# Nanobody interface design against a FecR domain protein

The target was a FecR protein domain-containing protein from Candidatus Lambdaproteobacteria, possibly a single domain of it.

Target sequence: MRQLLTAFFGLVVTAQSVFAAPKIATLVLLDPVVQVIRSGKVLDIHKQETEIFGSDRIETGPEGKAKLAFENGDVVYLGPNSAVDLSAEQGKEAMKIDLNLTGKLRALVNRRPDRSFQVRTVNAVVGVKGTDFVVEEAASQTRVATFNGLVALASAQNGQSVDVPAGKQGAISPSGEVMPLTEIAGDILSGVEIAGKKLSIEEAAGSKVAP

Starting nanobody (VHH): QVQLVESGGGLVQAGGSLRLSCAVSGRTSDIRTYGWFRQAPGKEREFVAGINVAVDKTYVADSAKGRFTISRDNAKNSVYLQMDSLKPEDTALYYCAAVERSTGVYGFRPEDFYYWGQGTQVTVSS

Structure prediction before any mutation:
Amino acid sequence: MRQLLTAFFGLVVTAQSVFAAPKIATLVLLDPVVQVIRSGKVLDIHKQETEIFGSDRIETGPEGKAKLAFENGDVVYLGPNSAVDLSAEQGKEAMKIDLNLTGKLRALVNRRPDRSFQVRTVNAVVGVKGTDFVVEEAASQTRVATFNGLVALASAQNGQSVDVPAGKQGAISPSGEVMPLTEIAGDILSGVEIAGKKLSIEEAAGSKVAP
Amino acid sequence: QVQLVESGGGLVQAGGSLRLSCAVSGRTSDIRTYGWFRQAPGKEREFVAGINVAVDKTYVADSAKGRFTISRDNAKNSVYLQMDSLKPEDTALYYCAAVERSTGVYGFRPEDFYYWGQGTQVTVSS
Repeated sequence: MRQLLTAFFGLVVTAQSVFAAPKIATLVLLDPVVQVIRSGKVLDIHKQETEIFGSDRIETGPEGKAKLAFENGDVVYLGPNSAVDLSAEQGKEAMKIDLNLTGKLRALVNRRPDRSFQVRTVNAVVGVKGTDFVVEEAASQTRVATFNGLVALASAQNGQSVDVPAGKQGAISPSGEVMPLTEIAGDILSGVEIAGKKLSIEEAAGSKVAP
Repeated sequence: QVQLVESGGGLVQAGGSLRLSCAVSGRTSDIRTYGWFRQAPGKEREFVAGINVAVDKTYVADSAKGRFTISRDNAKNSVYLQMDSLKPEDTALYYCAAVERSTGVYGFRPEDFYYWGQGTQVTVSS
């Protein structure tokens, strides 16, 4: 009897050990120039709403706008010319959700002990708890404007950081230097404005109903 | 109103490992960053590793990269420094430090930290 067949047992490592991260959000198209990339492939999106998993990439074109409605009631608006890579990981104390951003987003994040929510750019890590804020990355500069709550803004490179309270804006230069706080720039909401009526629709705690 | 107490120091041979602990007590809800610093005789206090708990990000000084790891156990209110592949030049008094959230810009200089422990001695023999 040849043990080569049983060595076949001992050496087989199934590719089945790699699963996509769990469903974490529903994508709602606010403007049709939006793509979802999953496992390196562009999805054929025909519906207003699409399930989003923790390893998906969402891209918006020049006129593109999208809403991510998370299962926990958090909401992210992705502005034009933007991309976000999602990463979700079940930690010991909480599900960790990371958004790796190029371009601009606005997020309304609830206080949740069972989830942590972070936005990352090429040079910044943005930590939040119970906030309404905008993050914009352009030309390796990161800007953060806080409308409600307190946002932590940290350099990915040099350990500098600043807390950005409501009514203020922080920035990290292309070199990774954290700048002193300023007033909120007039242009920071461009492409990510939220109508008050759309927020009333979202009162159903992350309703999948779009504008 | 924050107190920090280090433990876990001692004598170890080169190539060995130690795990330092920092027990944190008092009003901790506003702490944004914990750091480990060290001071060898005749030298200035220098940064070793830090953790910004508001963004869950760690930083390690170049002299300790690949060898030292900072971590935190929120349930135990403790911060740890795992030190592996220890060298005689790692011999120093090790301090735990903390700083609250701030609208000012700060980093990992000793003057950026307000709360300090008393230190724990680490001695690495040849």

## The site

The site centred on target strands spanning Leu150–Ser155 and Ser161–Pro165, with the loop between them. The nanobody's third binding loop, CDR3, paired backbone to backbone with target Ser161 and Asp163. CDR2 covered target Val125, Ala152 and Ala154, while CDR1 reached Ser161. Numbering is sequential along each chain and follows no antibody scheme.

All structures were predicted, and each outcome came from comparing computed assessments of the interface rather than from measurement. Every trial modified, and was judged against, the reference: the best design so far, initially the starting nanobody. Changes always refer to nanobody residues.

## CDR3 and the strand at target Ser161–Asp163

Trial 1, p.Arg101Thr + p.Gly104Pro, greatly reduced predicted binding. Arg101 had rested against target Leu150 and formed a salt bridge with Asp163, while Gly104 grazed target Ser161 and Val162. The variant could not be placed reliably. Losing the charge or restricting the backbone with proline could each explain this.

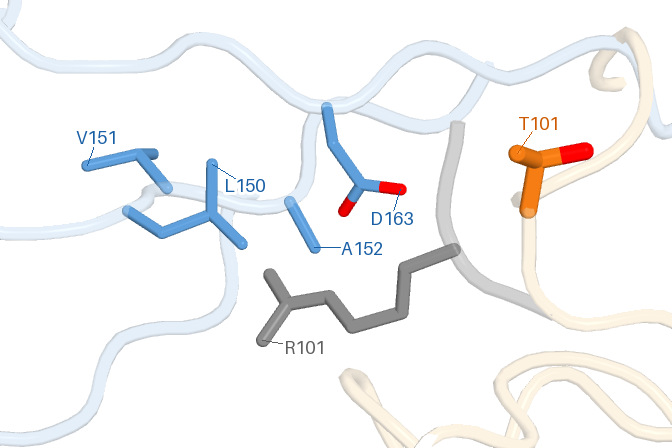
p.Arg101Thr overlaid on the reference pose near target Leu150 and Asp163, with the old side chain gray, the new one orange and target residues blue. Each close-up shows one of several predicted models, with close polar atoms joined by dashes; the text counts only contacts that most of the models share.

In trial 2, p.Asn52Trp + p.Gly104Val + p.Val105Leu, predicted binding fell sharply. Asn52 and Gly104 had made only glancing contact, whereas Val105 sat against target Gln160, Val162 and Val178. All three replacements added bulk, so crowding may explain why no dependable complex emerged.

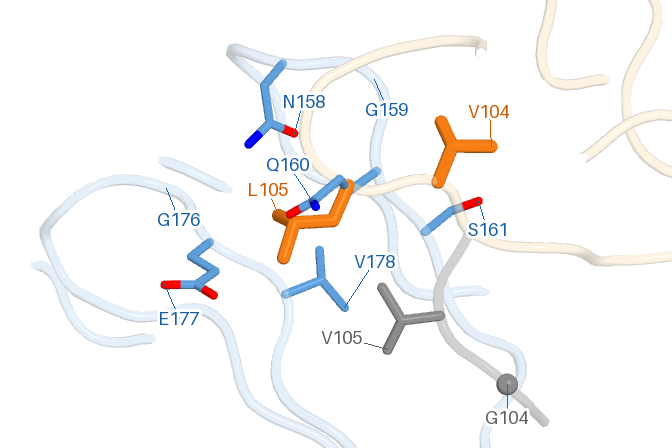
p.Val105Leu + p.Gly104Val overlaid on the reference pose near target Gln160, Ser161 and Val178.

With p.Arg32Ala + p.Tyr106Gly in trial 3, predicted binding was much reduced. Both original residues had hydrogen-bonded to target Ser161, Tyr106 through its backbone. The new arrangement was uncertain, but alanine lacks arginine's polar group, and glycine may have loosened the paired backbone.

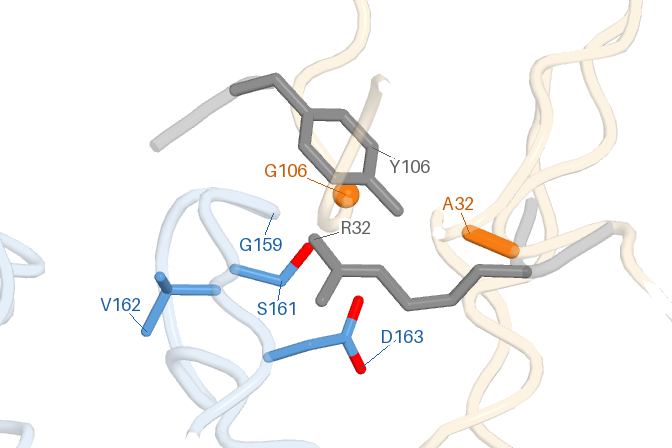
p.Arg32Ala + p.Tyr106Gly overlaid on the reference pose near target Ser161 and Asp163.

## CDR2 together with CDR3

Trial 4 introduced p.Asp56Gln + p.Tyr106Asn, and predicted binding dropped steeply. Neutral glutamine could not reproduce Asp56's salt bridge to target Lys96, although asparagine could in principle keep the backbone bond to target Ser161. No trustworthy structure was available to check this.

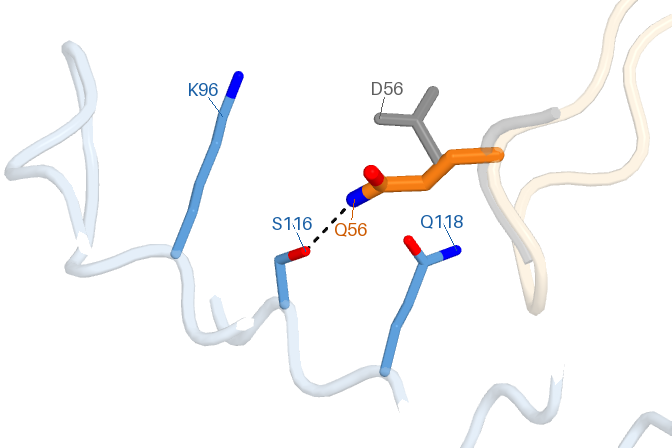
p.Asp56Gln with target Lys96, Ser116 and Gln118.

Trial 5, p.Ala54Leu + p.Arg101Leu + p.Gly107Lys, strongly reduced predicted binding and left the docking unresolved. Leu101 lacked the charge that had paired with target Asp163. Ala54 had brushed target Gly127 and Ala152, and Gly107 target Gly159 and Gln160, where longer side chains may have fitted poorly.

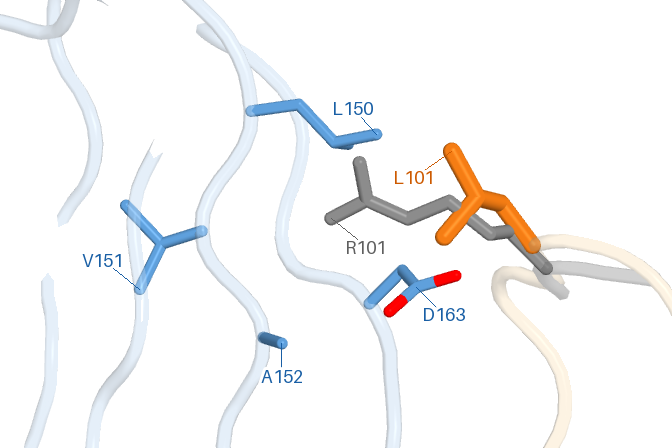
p.Arg101Leu with target Leu150 and Asp163.

After p.Asp56Met + p.Tyr59Phe + p.Val105Ile in trial 6, predicted binding was far lower, with no reliable placement. The changes removed the charge facing target Lys96, deleted the hydroxyl that presumably bonded to the backbone of target Ser155, and enlarged the side chain against target Val162. Their effects could not be separated.

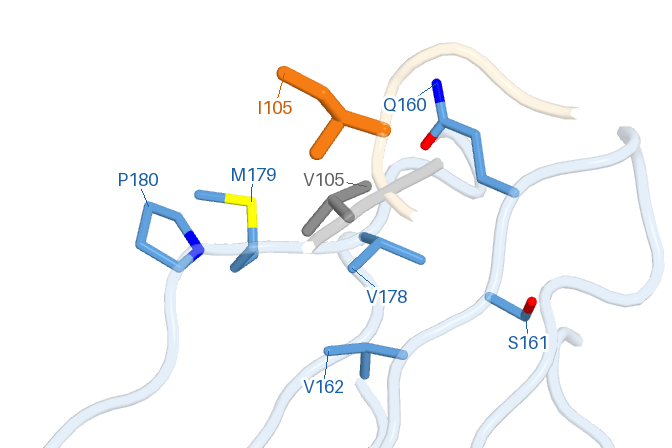
p.Val105Ile with target Gln160, Val162 and Val178.

Trial 7 combined p.Val55His + p.Arg101Leu + p.Tyr106Thr and greatly reduced predicted binding, leaving the geometry in doubt. Val55 had covered target Val125, Ala152 and Ala154, a nonpolar patch that may suit histidine poorly. Arg101's charge and Tyr106's ring were also gone.

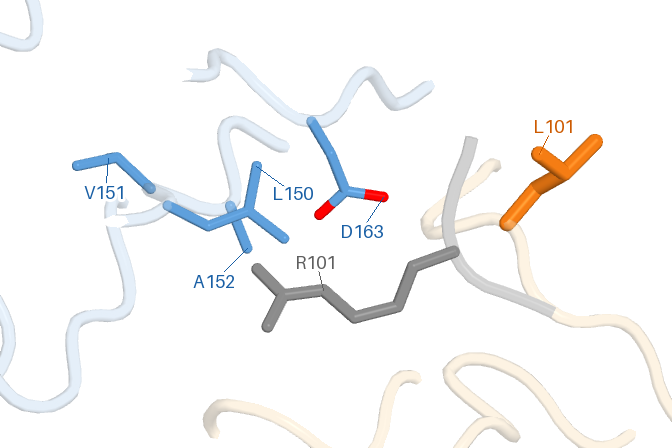
p.Arg101Leu overlaid on the reference pose near target Leu150 and Asp163.

## CDR3 and nanobody Arg32

In trial 8, p.Val105Met + p.Tyr106Asn, predicted binding was severely reduced and no credible complex resulted. Flexible methionine replaced the compact valine against target Val162 and Val178, and the neighbour bonded to target Ser161 lost its ring. Either change might have unsettled the loop.

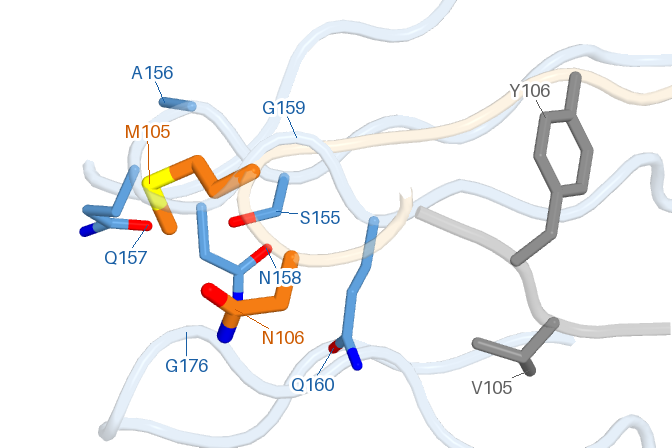
p.Val105Met + p.Tyr106Asn overlaid on the reference pose near target Asn158, Gly159 and Gln160.

Trial 9, p.Arg101Lys + p.Tyr106Gly, brought a large reduction in predicted binding, without a dependable orientation. Lysine kept the charge that had faced target Asp163, but lacked arginine's forked hydrogen-bonding head. Glycine may have made the backbone beside target Ser161 too mobile.

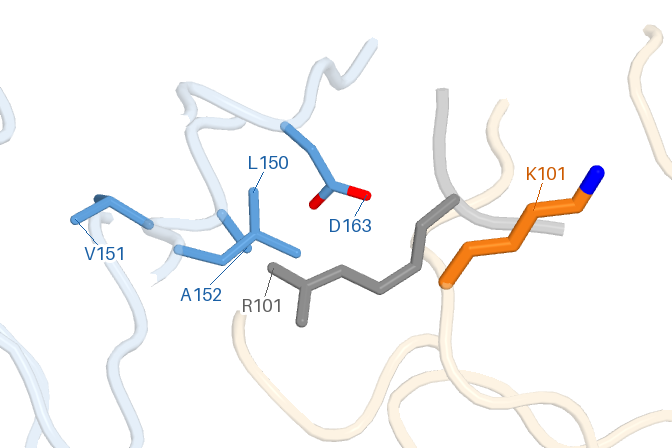
p.Arg101Lys with target Leu150 and Asp163.

With p.Arg32His + p.Tyr59Asp in trial 10, predicted binding fell far below the reference. The new contacts were uncertain. Both replacements were shorter, and may have failed to reach the old hydrogen-bond partners, target Ser161 and the Ser155 backbone respectively.

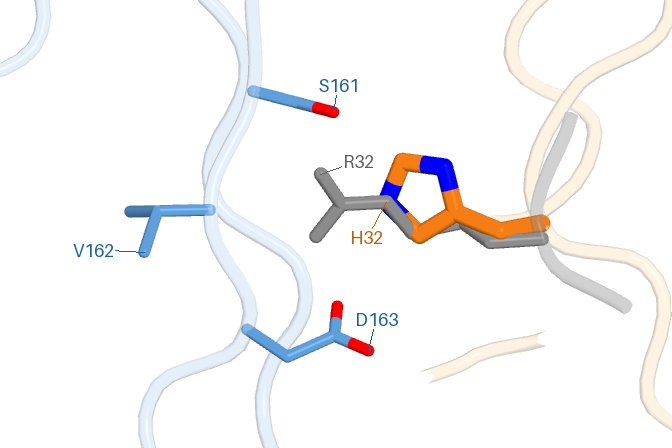
p.Arg32His with target Ser161, Val162 and Asp163.

Trial 11, p.Ser102Ala + p.Gly104Leu, sharply reduced predicted binding and gave no reliable structure. Ser102 had bonded to target Asp163 through backbone atoms that alanine also has, so those contacts did not explain the loss. Leucine may have crowded target Ser161 and Val162.

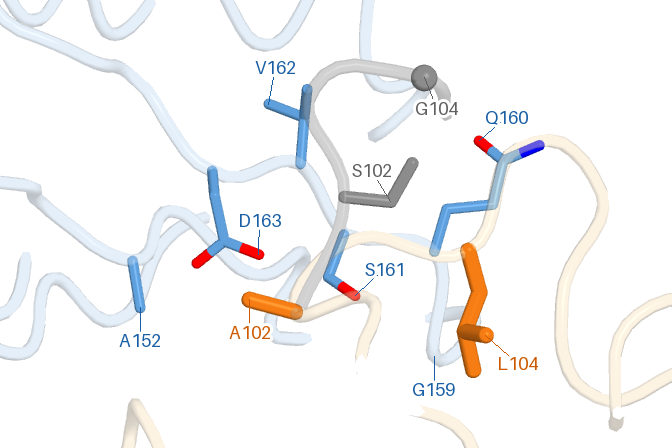
p.Ser102Ala + p.Gly104Leu overlaid on the reference pose near target Ser161, Val162 and Asp163.

Trial 12 paired p.Arg32Val + p.Arg101Lys, and predicted binding was reduced. Val32 lost the hydrogen bond to target Ser161 and only skimmed Asp163. Lys101 still lay against target Leu150 but made no salt bridge. Nanobody Tyr106 gained packing against target Ser161, while nanobody Val105 lost its packing against target Val162. Because Lys101 allowed a defined complex here, Gly106 probably contributed to the larger loss in trial 9. The starting design remained the reference.

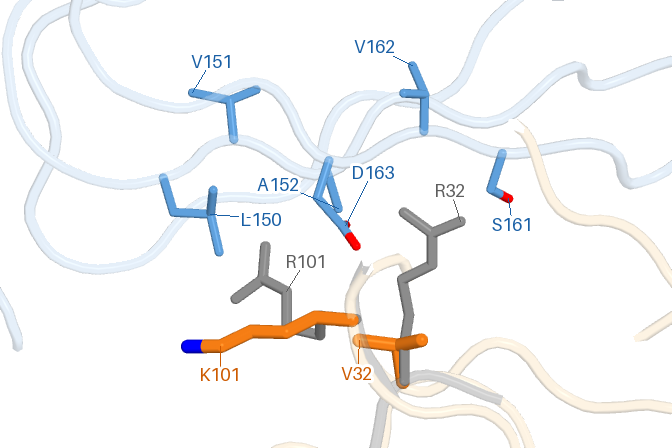
p.Arg101Lys + p.Arg32Val with target Leu150, Ser161 and Asp163.

## CDR2 and its surroundings

Trial 13, p.Ala54Ile + p.Asp56Phe + p.Gly104Ala, improved predicted binding and became the reference. Ile54 settled against target Ala152, which alanine had only brushed. Phe56 exchanged the salt bridge to target Lys96 for packing against Ser116, and Ala104 stayed in light contact with target Ser161 and Val162. Added nonpolar contact plausibly helped, although no change was isolated. The lost salt bridge alone therefore seemed a poor explanation for trials 4 and 6.

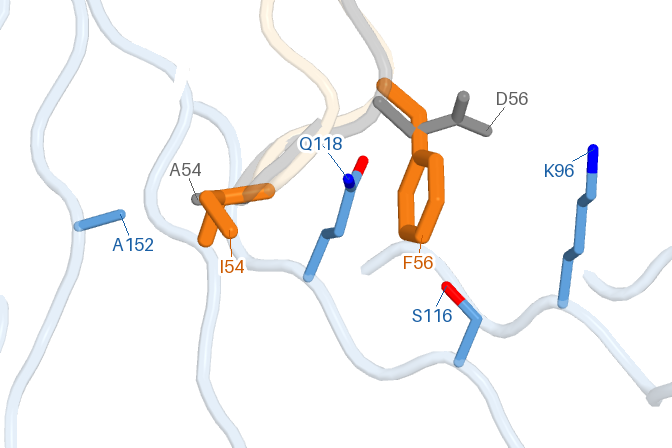
p.Ala54Ile + p.Asp56Phe with target Lys96, Ser116 and Ala152.

In trial 14, p.Arg32Asn + p.Val55Leu, predicted binding was greatly reduced and the docking became uncertain. Asparagine may have been too short to replace Arg32 at target Ser161. Leucine may have fitted poorly against target Val125, disturbing the backbone bond from position 55 to target Gln118.

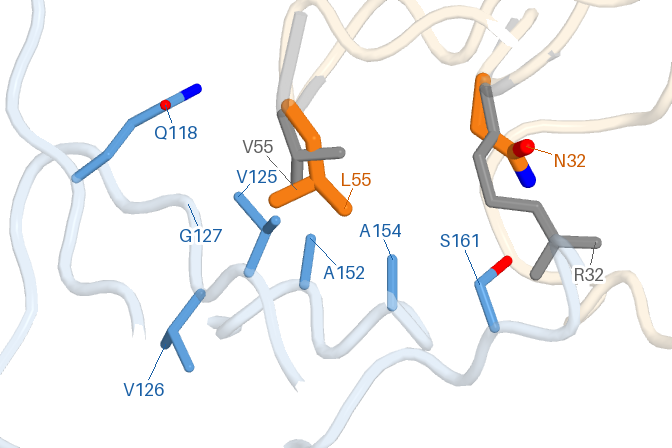
p.Val55Leu + p.Arg32Asn overlaid on the reference pose near target Gln118, Val125 and Ser161.

Trial 15, p.Asn52Thr + p.Phe56Tyr + p.Tyr59Phe, lowered predicted binding steeply, with no convincing placement. Asn52 had scarcely met the target. Position 56 gained a hydroxyl near target Ser116, while position 59 lost one beside the target Ser155 backbone. The contacts did not single out a cause.

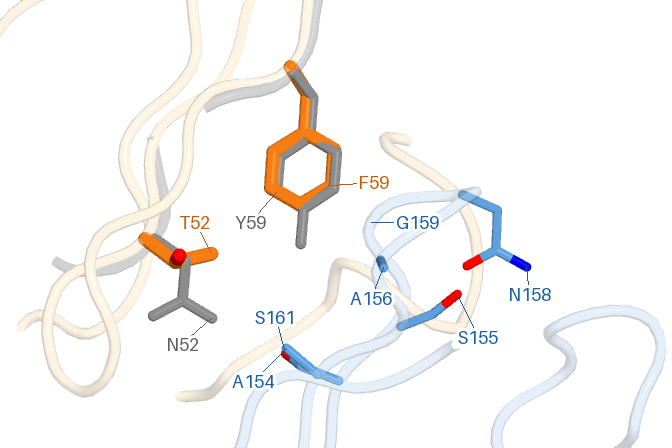
p.Tyr59Phe + p.Asn52Thr overlaid on the reference pose near target Ala154, Ser155 and Gly159.

With p.Asn52Phe + p.Ser102Asn + p.Thr103Asn in trial 16, predicted binding was much reduced and the complex poorly defined. Thr103 had leaned on target Pro165 and Leu181, which probably suited its methyl group better than an amide. Extra bulk at position 52, or at 102 beside target Asp163, may also have interfered.

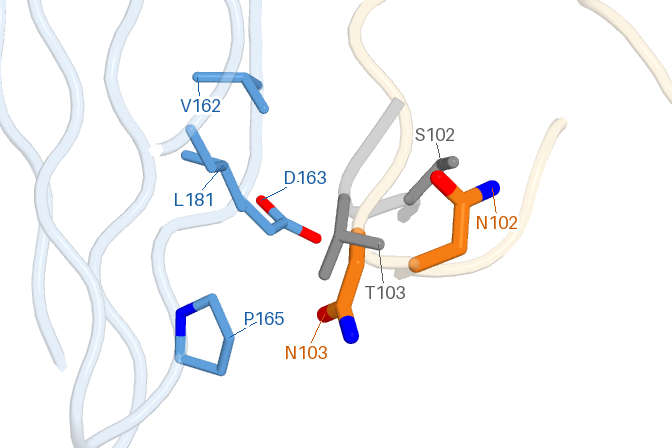
p.Thr103Asn + p.Ser102Asn with target Asp163, Pro165 and Leu181.

## Around target Ala154 and Gly159

Trial 17, p.Val55Ser + p.Phe108His, strongly reduced predicted binding. Val55 had contacted target Val125, and Phe108 target Gly159. The variant's position was unreliable, but both replacements were more polar and may have weakened this packing.

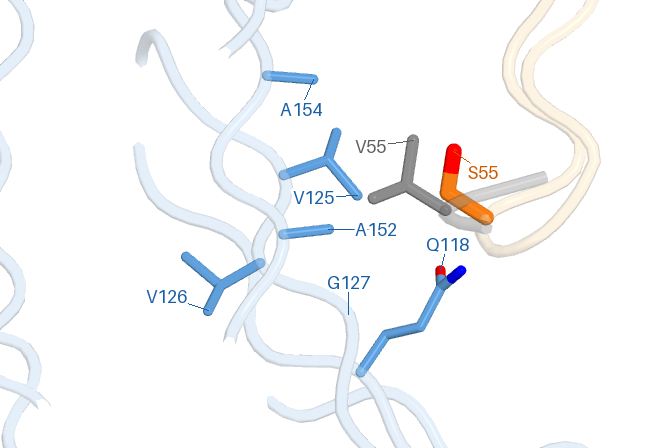
p.Val55Ser overlaid on the reference pose near target Gln118, Val125 and Ala152.

In trial 18, p.Asn52Asp + p.Phe108Leu, predicted binding was greatly improved, and both changes were kept. Local contacts did not explain the gain: Asp52 still grazed target Ala154 and Ser161, and Leu108 still met target Gly159. However, nanobody Arg32 traded its bond to target Ser161 for packing against Ala152 and hydrogen bonds to the Leu153 and Val162 backbones. Nanobody Tyr59 lost its bond to target Ser155. The new negative charge may have repositioned Arg32, but neither change was tested alone.

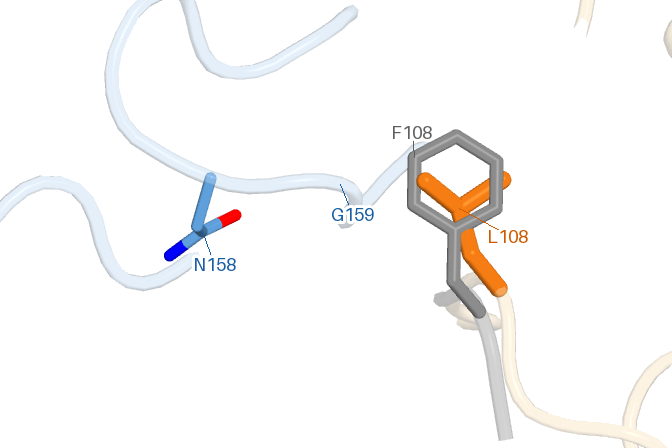
p.Phe108Leu with target Asn158 and Gly159.

## The whole interface

The best design came from trial 18 and carried p.Asn52Asp + p.Ala54Ile + p.Asp56Phe + p.Gly104Ala + p.Phe108Leu. Its interface was confidently modelled, and predicted binding was greatly improved over the start.

Final nanobody: QVQLVESGGGLVQAGGSLRLSCAVSGRTSDIRTYGWFRQAPGKEREFVAGIDVIVFKTYVADSAKGRFTISRDNAKNSVYLQMDSLKPEDTALYYCAAVERSTAVYGLRPEDFYYWGQGTQVTVSS

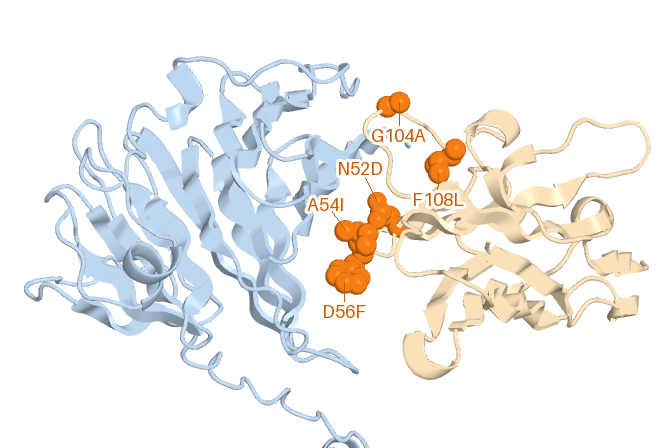
The final complex, with the target pale blue, the nanobody pale orange and side chains that differ from the start as orange spheres.

The predictions favored a CDR3 paired with target Asp163 and Ser161 through the backbones of Ser102 and Tyr106, supported by compact Thr103 and Val105. They also favored arginine at nanobody positions 32 and 101, both of which ended up bonded to target backbone and salt-bridged to Asp163.

Around this core, the preferred side chains were mostly nonpolar or aromatic: Ile54 and Val55 over target Ala152 and Val125, Phe56 against target Ser116, and Tyr59 and Leu108 against target Gly159. Nanobody Asp52 and a small residue at 104 completed the favored combination.

Because changes always came in groups, the cautions are tentative. The predictions argued against replacing either arginine, removing the Tyr106 ring, exchanging Val55, Tyr59 or Val105 even for similar residues, and placing aromatic rings at 52 or anything larger than alanine at 104.